# Nanobody substitutions against methylglyoxal synthase

Target, methylglyoxal synthase from Eubacteriales: MNIGFITHNDKKALMENFCIAYKGILKKHHLYATGMTAKRIEMATGLTVTKFLPGAMGGDKQFQNEITNGGIDMVIFFHSSSFENKTDGMSLEEITRVCDLYNVPLATNIATAESLVMCLDNGDLIR

Starting binder, a 117-residue nanobody: QVQLAESGGGLVQPGGSLRLSCSASGGIFFSFIAGWYRQAPGKQRELVASILEVIVTVTNYADSVKGRFTISRDNVEKRVYLEMNNLKPEDTAVYYCNALDSLGEYWGQGTQVTVSS

A model of the two together, with the target as the first chain:
Amino acid sequence: MNIGFITHNDKKALMENFCIAYKGILKKHHLYATGMTAKRIEMATGLTVTKFLPGAMGGDKQFQNEITNGGIDMVIFFHSSSFENKTDGMSLEEITRVCDLYNVPLATNIATAESLVMCLDNGDLIR
Amino acid sequence: QVQLAESGGGLVQPGGSLRLSCSASGGIFFSFIAGWYRQAPGKQRELVASILEVIVTVTNYADSVKGRFTISRDNVEKRVYLEMNNLKPEDTAVYYCNALDSLGEYWGQGTQVTVSS
């Protein structure tokens, strides 16, 4: 499956540790992220991550286009709890709308991300 | 404000054992992820062990410590432990406790572990 990762700046450590914890499952799949998020996941886990442009350089549109084209099967988006930390052009509202429109599973917190990854490992997700 | 404090470091001979403890002070905190990192002189900080406890408990270990080290946590006492057995000179480092919740990331000041004959 193709798994997209999105983090706001204050959630990069949380995403990194999540990917370390689930490295054994994630290694079986194709991973996608914007540039800095991808680098952090790669450095922490040794997994290969397909990199989009940085969010400031159109990475958000690349990500959304992959969702609309059926290139992303699941999105994990650890977003800032603060409205003031809408950095890198990655809007929670826009990603939620695109995932809803194309019926793509979306996790916006660590509990939901764990549930999706466990369902994925059990073969319970069909795309 | 949550503060983390490590204890249990010290000098030990090769093959020996130590138990590190990490405690939180400054209020009640809730943590999804706790872990131990280490940094030897002239080297980058590296993950030693992590414990994620959200829906289920997931532990992860650096390959160099698997089978020798065990991470655990006590949610009642708000403590995280690292049991270190069969210690080797290459385990010599400053060990840091780390915890993450939905609001932020927290680090301890570090405790020295020295493995030398």

The site is mostly helical. One stretch of the target presents Ala13, Leu14, Asn17, Phe18, Ile20, Ala21 and Tyr22, and another presents Ile110, Ala111, Glu114, Ser115 and Met118. Loop residues Asp10, Lys11 and Ser81 complete it. Numbering is sequential along each chain, rather than by an antibody scheme.

All structures and binding effects here are computed predictions, not laboratory measurements. Each mutant is made from the best design so far and compared with it.

## 1. V58R

For V58R, the predicted verdict is neutral. In the binder's CDR2, Val58 rests against target Ala21 and Tyr22. Arginine keeps the Tyr22 contact and trades packing on Ala21 for a hydrogen bond to its backbone, apparently an even exchange. The starting design stays.

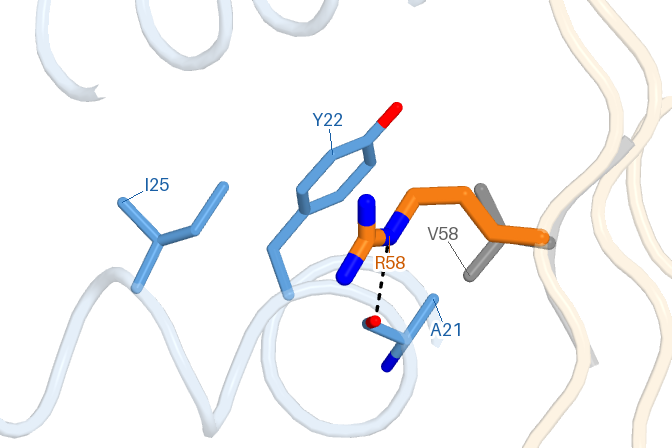
V58R beside target Ala21, Tyr22 and Ile25, with the old side chain gray, the new one orange and target residues blue. In every panel, a dashed line is a polar contact in that particular model; the description keeps to bonds found in a majority of the models.

## 2. L100V

After L100V, the model shows a gain in affinity. CDR3 Leu100 touches target Ala13, Leu14 and Asn17, while the shorter valine reaches only the first two. Binder Glu105 picks up Ala13, and binder Ile33 loses target Ile110. A smaller side chain may let the loop settle more comfortably against the helix. Val100 is carried forward.

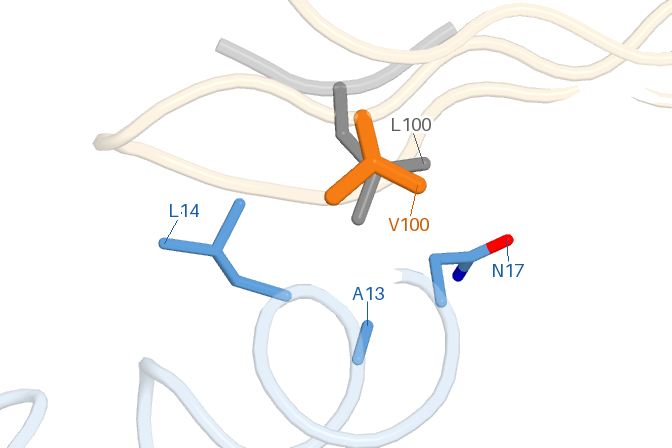
L100V with target Ala13, Leu14 and Asn17.

## 3. F32W

With F32W, the binder is expected to bind about as tightly. Either ring at this CDR1 position leans on target Ile110, and the larger one finds no new partner. Phe32 stays.

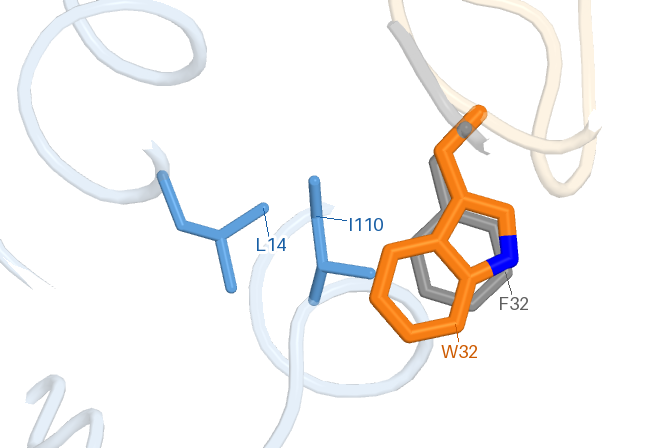
F32W with target Leu14 and Ile110.

## 4. I55L

Carrying I55L, the binder is predicted to attach more firmly. This CDR2 residue keeps its contact with target Ala111 and its backbone hydrogen bond to Glu114, and now also packs against Glu114. Leucine branches farther from the backbone than isoleucine, which may suit this helix surface. Leu55 is kept.

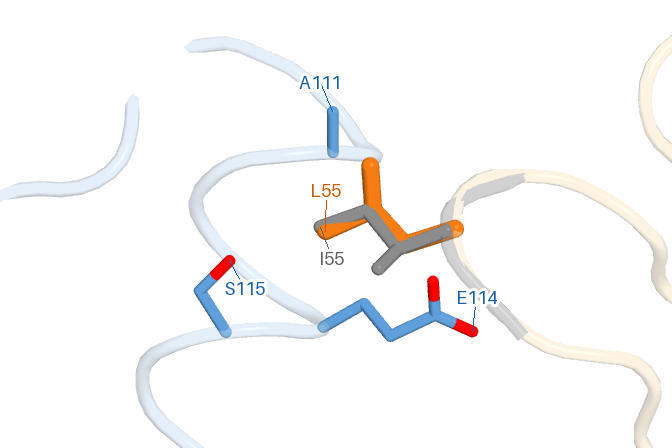
I55L with target Ala111, Glu114 and Ser115.

## 5. S50F/V56T/V58R

Predicted affinity for the S50F/V56T/V58R mutant goes up. All three positions are in CDR2. Ser50 only grazes target Ile20, whereas phenylalanine covers Asn17, Ile20 and Ala21. Thr56 meets target Met118 as valine does, Arg58 repeats its contacts from mutant 1, and binder Val54 gains target Glu114.

The ring's added coverage is a plausible cause, but the substitutions come together and none can take sole credit. All three are carried forward.

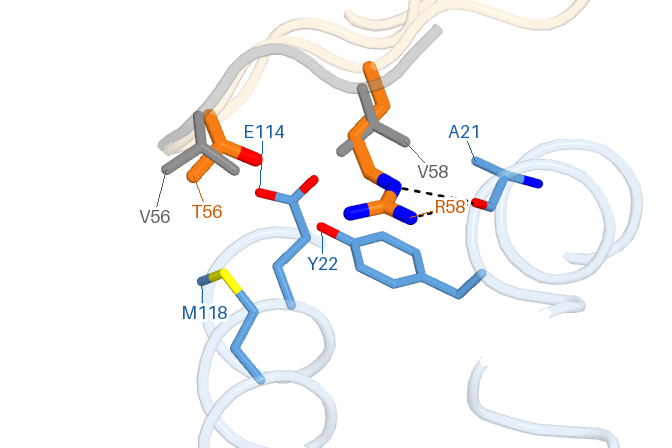
V58R and V56T with target Ala21, Tyr22, Glu114 and Met118.

## 6. F32Y/R58V/S102E

For F32Y/R58V/S102E, the computed verdict is a loss. Binder Tyr32 still rests on target Ile110. Val58 touches Ala21 but gives up arginine's hydrogen bond and its contact with target Tyr22. In CDR3, Ser102 hardly reaches target Lys11 and Ser81, while glutamate makes a salt bridge to the first and a backbone hydrogen bond with the second. These new bonds do not rescue the combination, whose cost cannot be assigned to one substitution. None is kept.

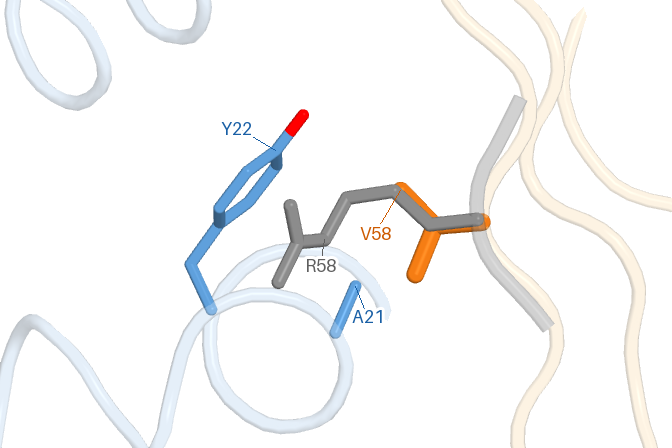
R58V with target Ala21 and Tyr22.

## 7. F50R

After F50R, the model shows a large loss in affinity. Arginine touches and hydrogen-bonds to target Asn17 but abandons Ile20 and Ala21, despite added contacts from binder Leu55 and Thr56 to target Glu114. A flexible, charged side chain is probably a poor cover for this nonpolar patch. Phe50 stays.

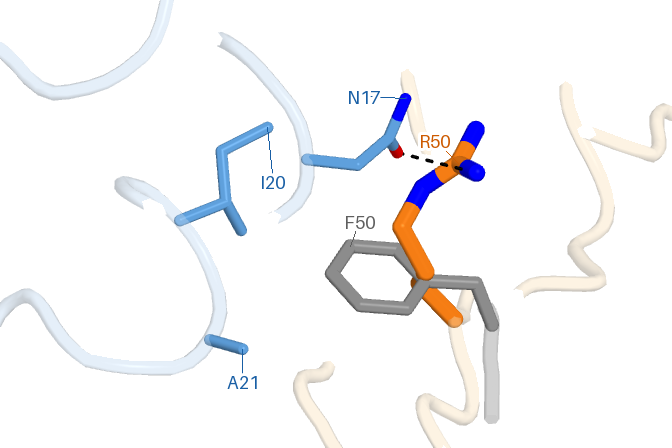
F50R with target Asn17, Ile20 and Ala21.

## 8. I33L

With I33L, the binder is expected to bind much less tightly. Both residues at this CDR1 position touch target Asn17. Binder Phe32 gains target Leu14 and binder Leu55 gains Met118, while binder Val100 loses Ala13. These shifts do not explain so large a drop; the position may need isoleucine's branching close to the backbone. Ile33 stays.

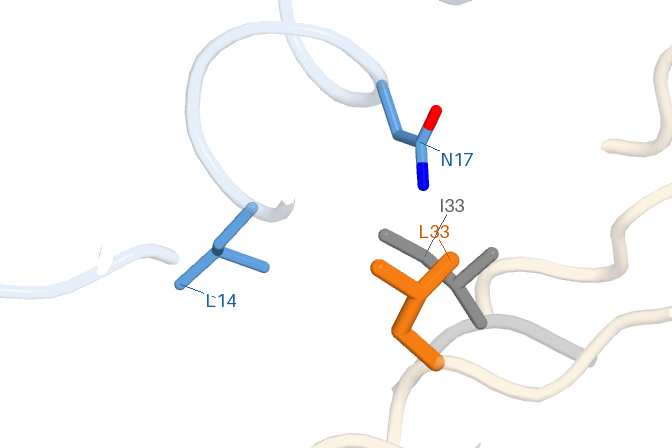
I33L with target Leu14 and Asn17.

## 9. R58K

Carrying R58K, the binder is predicted to attach about as firmly. Lysine lies against target Ala21 and Tyr22 without arginine's hydrogen bond to the Ala21 backbone, suggesting that this bond is dispensable. Arg58 stays.

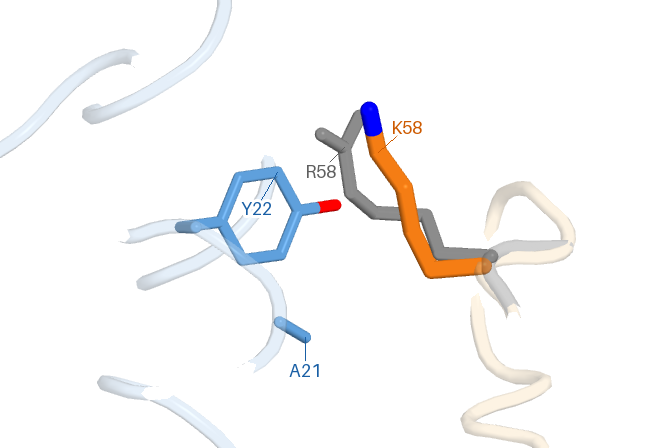
R58K with target Ala21 and Tyr22.

## 10. I33V

Predicted affinity for the I33V mutant rises. Valine retains the contact with target Asn17, while binder Phe32 gains target Leu14 and binder Arg58 packs against Ala21. The Leu14 contact also appears with I33L, so it cannot explain the difference alone. Valine shares isoleucine's beta branch with less bulk, which suggests a tight space that favors a compact shape. Val33 is adopted.

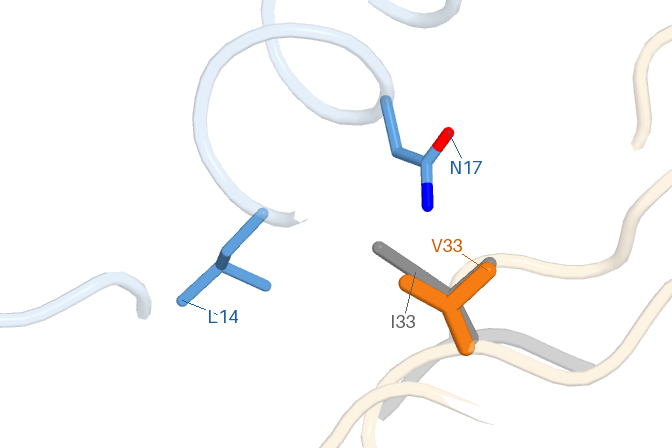
I33V with target Leu14 and Asn17.

## 11. F32L/V54P/R58V

For F32L/V54P/R58V, the predicted verdict is a heavy loss. Binder Leu32 keeps target Leu14 and Ile110, and CDR2 Pro54 keeps Ile110, Ala111 and Glu114. Val58 loses the packing and hydrogen bond that arginine now makes with target Tyr22. Binder Leu52 gains target Asn17, and binder Thr56 hydrogen-bonds to Glu114.

Proline could strain the loop, and losing the ring or the Tyr22 contact could also matter, but these effects are not separated. All three substitutions are dropped.

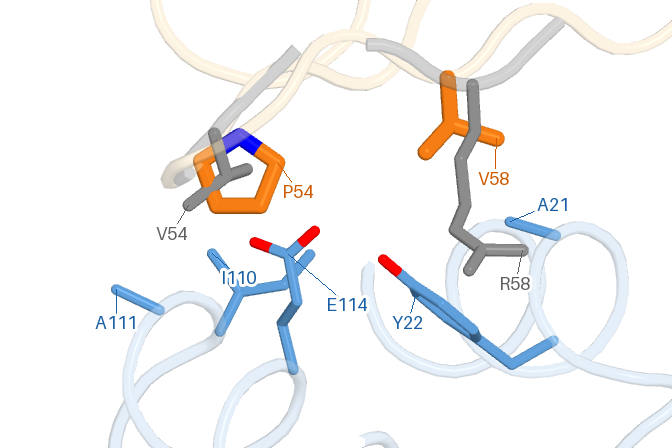
V54P and R58V with target Ala21, Tyr22, Ile110, Ala111 and Glu114.

## 12. S102E

After S102E, the model shows roughly unchanged affinity. Glutamate replaces serine's marginal contacts with a salt bridge to target Lys11 and a hydrogen bond to Ser81, while binder Val100 loses target Ala13. The new bonds may only repay the cost of shedding water from charged groups. This suggests that the other substitutions account for the loss in mutant 6. Ser102 stays.

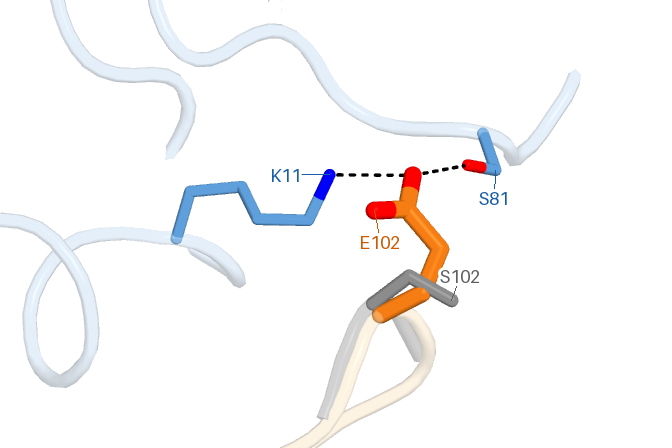
S102E with target Lys11 and Ser81.

## 13. S31L

With S31L, the binder is expected to bind more tightly. Neither residue at this CDR1 position touches the target consistently, and the only contact change is that binder Val100 loses target Ala13. The contacts do not explain the gain, though an effect on loop shape is possible. Leu31 is carried forward.

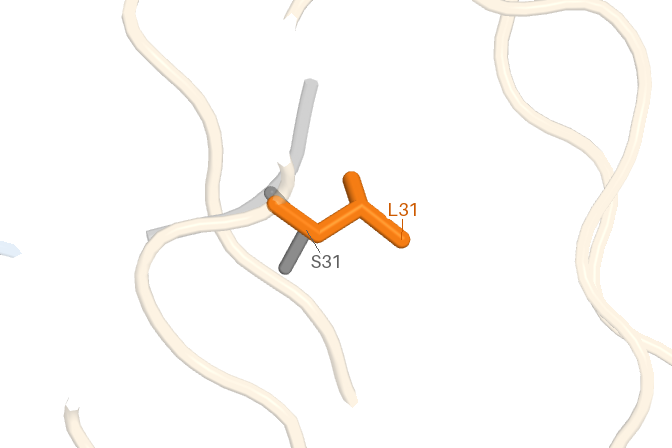
S31L, with no target residue close enough to be drawn.

## 14. L52F

Carrying L52F, the binder is predicted to attach less firmly. CDR2 Leu52 bridges target Ala21 and Ile110, and phenylalanine adds Asn17, Phe18 and Tyr22. Contacts with target Glu114 rearrange: binder Val54 loses it, while Leu55 and Thr56 add contacts with it. The ring touches more of the target but may crowd the space between the helices. Leu52 stays.

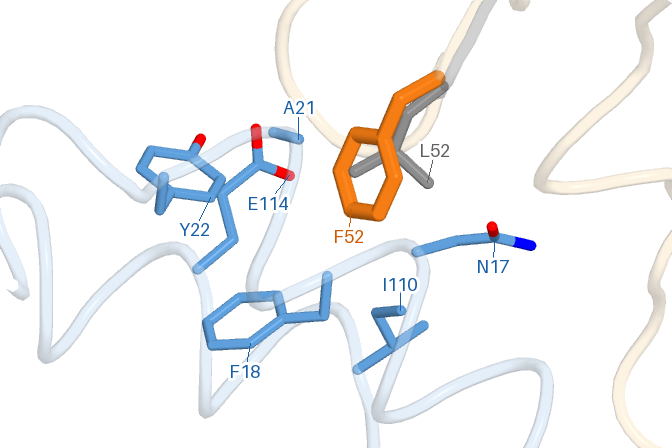
L52F with target Asn17, Phe18, Ala21, Tyr22, Ile110 and Glu114.

## 15. L52R

Predicted affinity for the L52R mutant falls sharply. The model cannot place this binder reliably, so arginine's contacts are unknown. A long, charged side chain probably fits poorly where leucine sits between nonpolar target Ala21 and Ile110. Leu52 is retained.

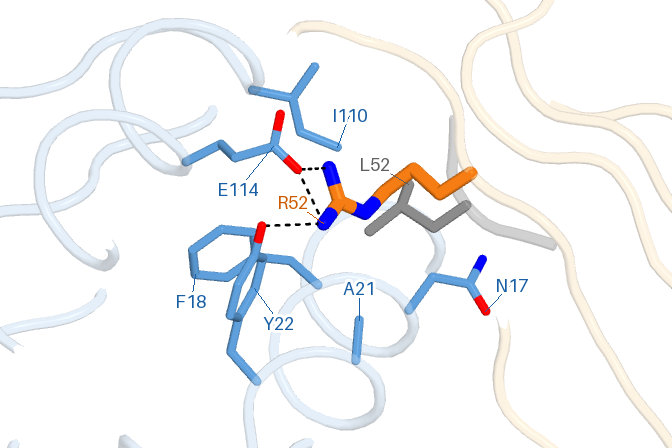
L52R with target Asn17, Phe18, Ala21, Tyr22, Ile110 and Glu114.

## 16. L55Y/R58G/S102D

For L55Y/R58G/S102D, the computed verdict is a large loss. Binder Leu55 touches target Ala111 and Ser115; tyrosine instead lies against Glu114, Ser115 and Met118, losing the backbone hydrogen bond to Glu114. Gly58 gives up arginine's hold on target Ala21 and Tyr22. Asp102 adds a salt bridge to target Lys11, with which Ser102 already has a backbone hydrogen bond.

Binder Leu52 gains target Phe18, Tyr22 and Glu114, but binder Phe50, Val54 and Val100 lose Ala21, Ile110 and Leu14, respectively. The binder seems to shift off its nonpolar anchors, with no single cause isolated. None of the three is kept.

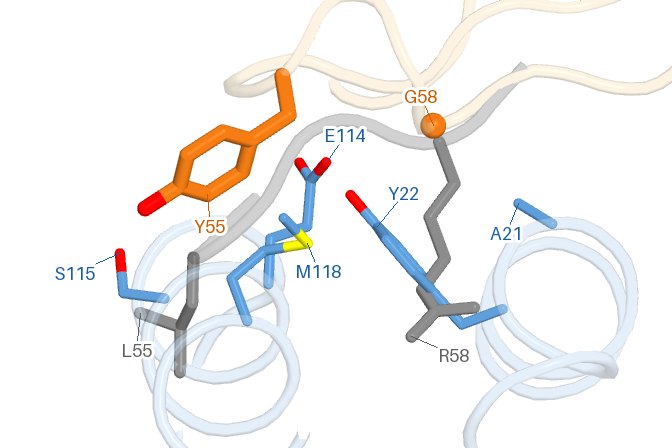
L55Y and R58G with target Ala21, Tyr22, Glu114, Ser115 and Met118, with the old binder laid onto the new pose.

## The resulting design

The best design overall is mutant 13, carrying S31L/I33V/S50F/I55L/V56T/V58R/L100V. It is predicted to bind far better than the start, with a confidently modelled interface.

Final sequence: QVQLAESGGGLVQPGGSLRLSCSASGGIFFLFVAGWYRQAPGKQRELVAFILEVLTTRTNYADSVKGRFTISRDNVEKRVYLEMNNLKPEDTAVYYCNAVDSLGEYWGQGTQVTVSS

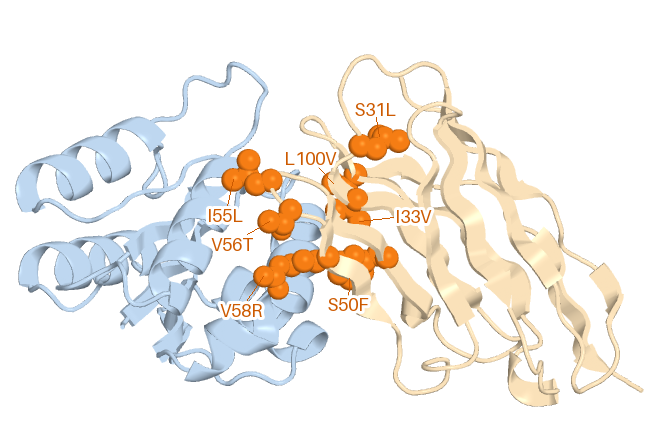
The final complex, with the target pale blue, the binder pale orange and side chains that differ from the start as orange spheres.

## What this target wants

The predictions favor closely fitted nonpolar side chains, with CDR2 carrying much of the interface. Binder Phe50 covers target Asn17, Ile20 and Ala21, and Leu52 bridges Ala21 and Ile110. Binder Val54 and Leu55 lie against the helix around target Ala111, with the Leu55 backbone bonded to Glu114, while Thr56 meets Met118. At binder position 58, arginine and lysine serve about equally beside target Tyr22.

In the other loops, the predictions favor compact valines at binder positions 33 and 100, facing target Asn17 and Leu14. Phenylalanine or tryptophan suits position 32 against target Ile110, and leucine is preferred to serine at 31 for reasons that remain unclear.

They argue against arginine at binder positions 50 or 52, phenylalanine at 52 and leucine at 33. Pro54, Tyr55 and shortening Arg58 to valine or glycine are suspect, though they lose only as parts of combinations. A salt bridge to target Lys11 brings no predicted benefit by itself, and extra contacts appear to be worth less than a side chain of the appropriate size and shape.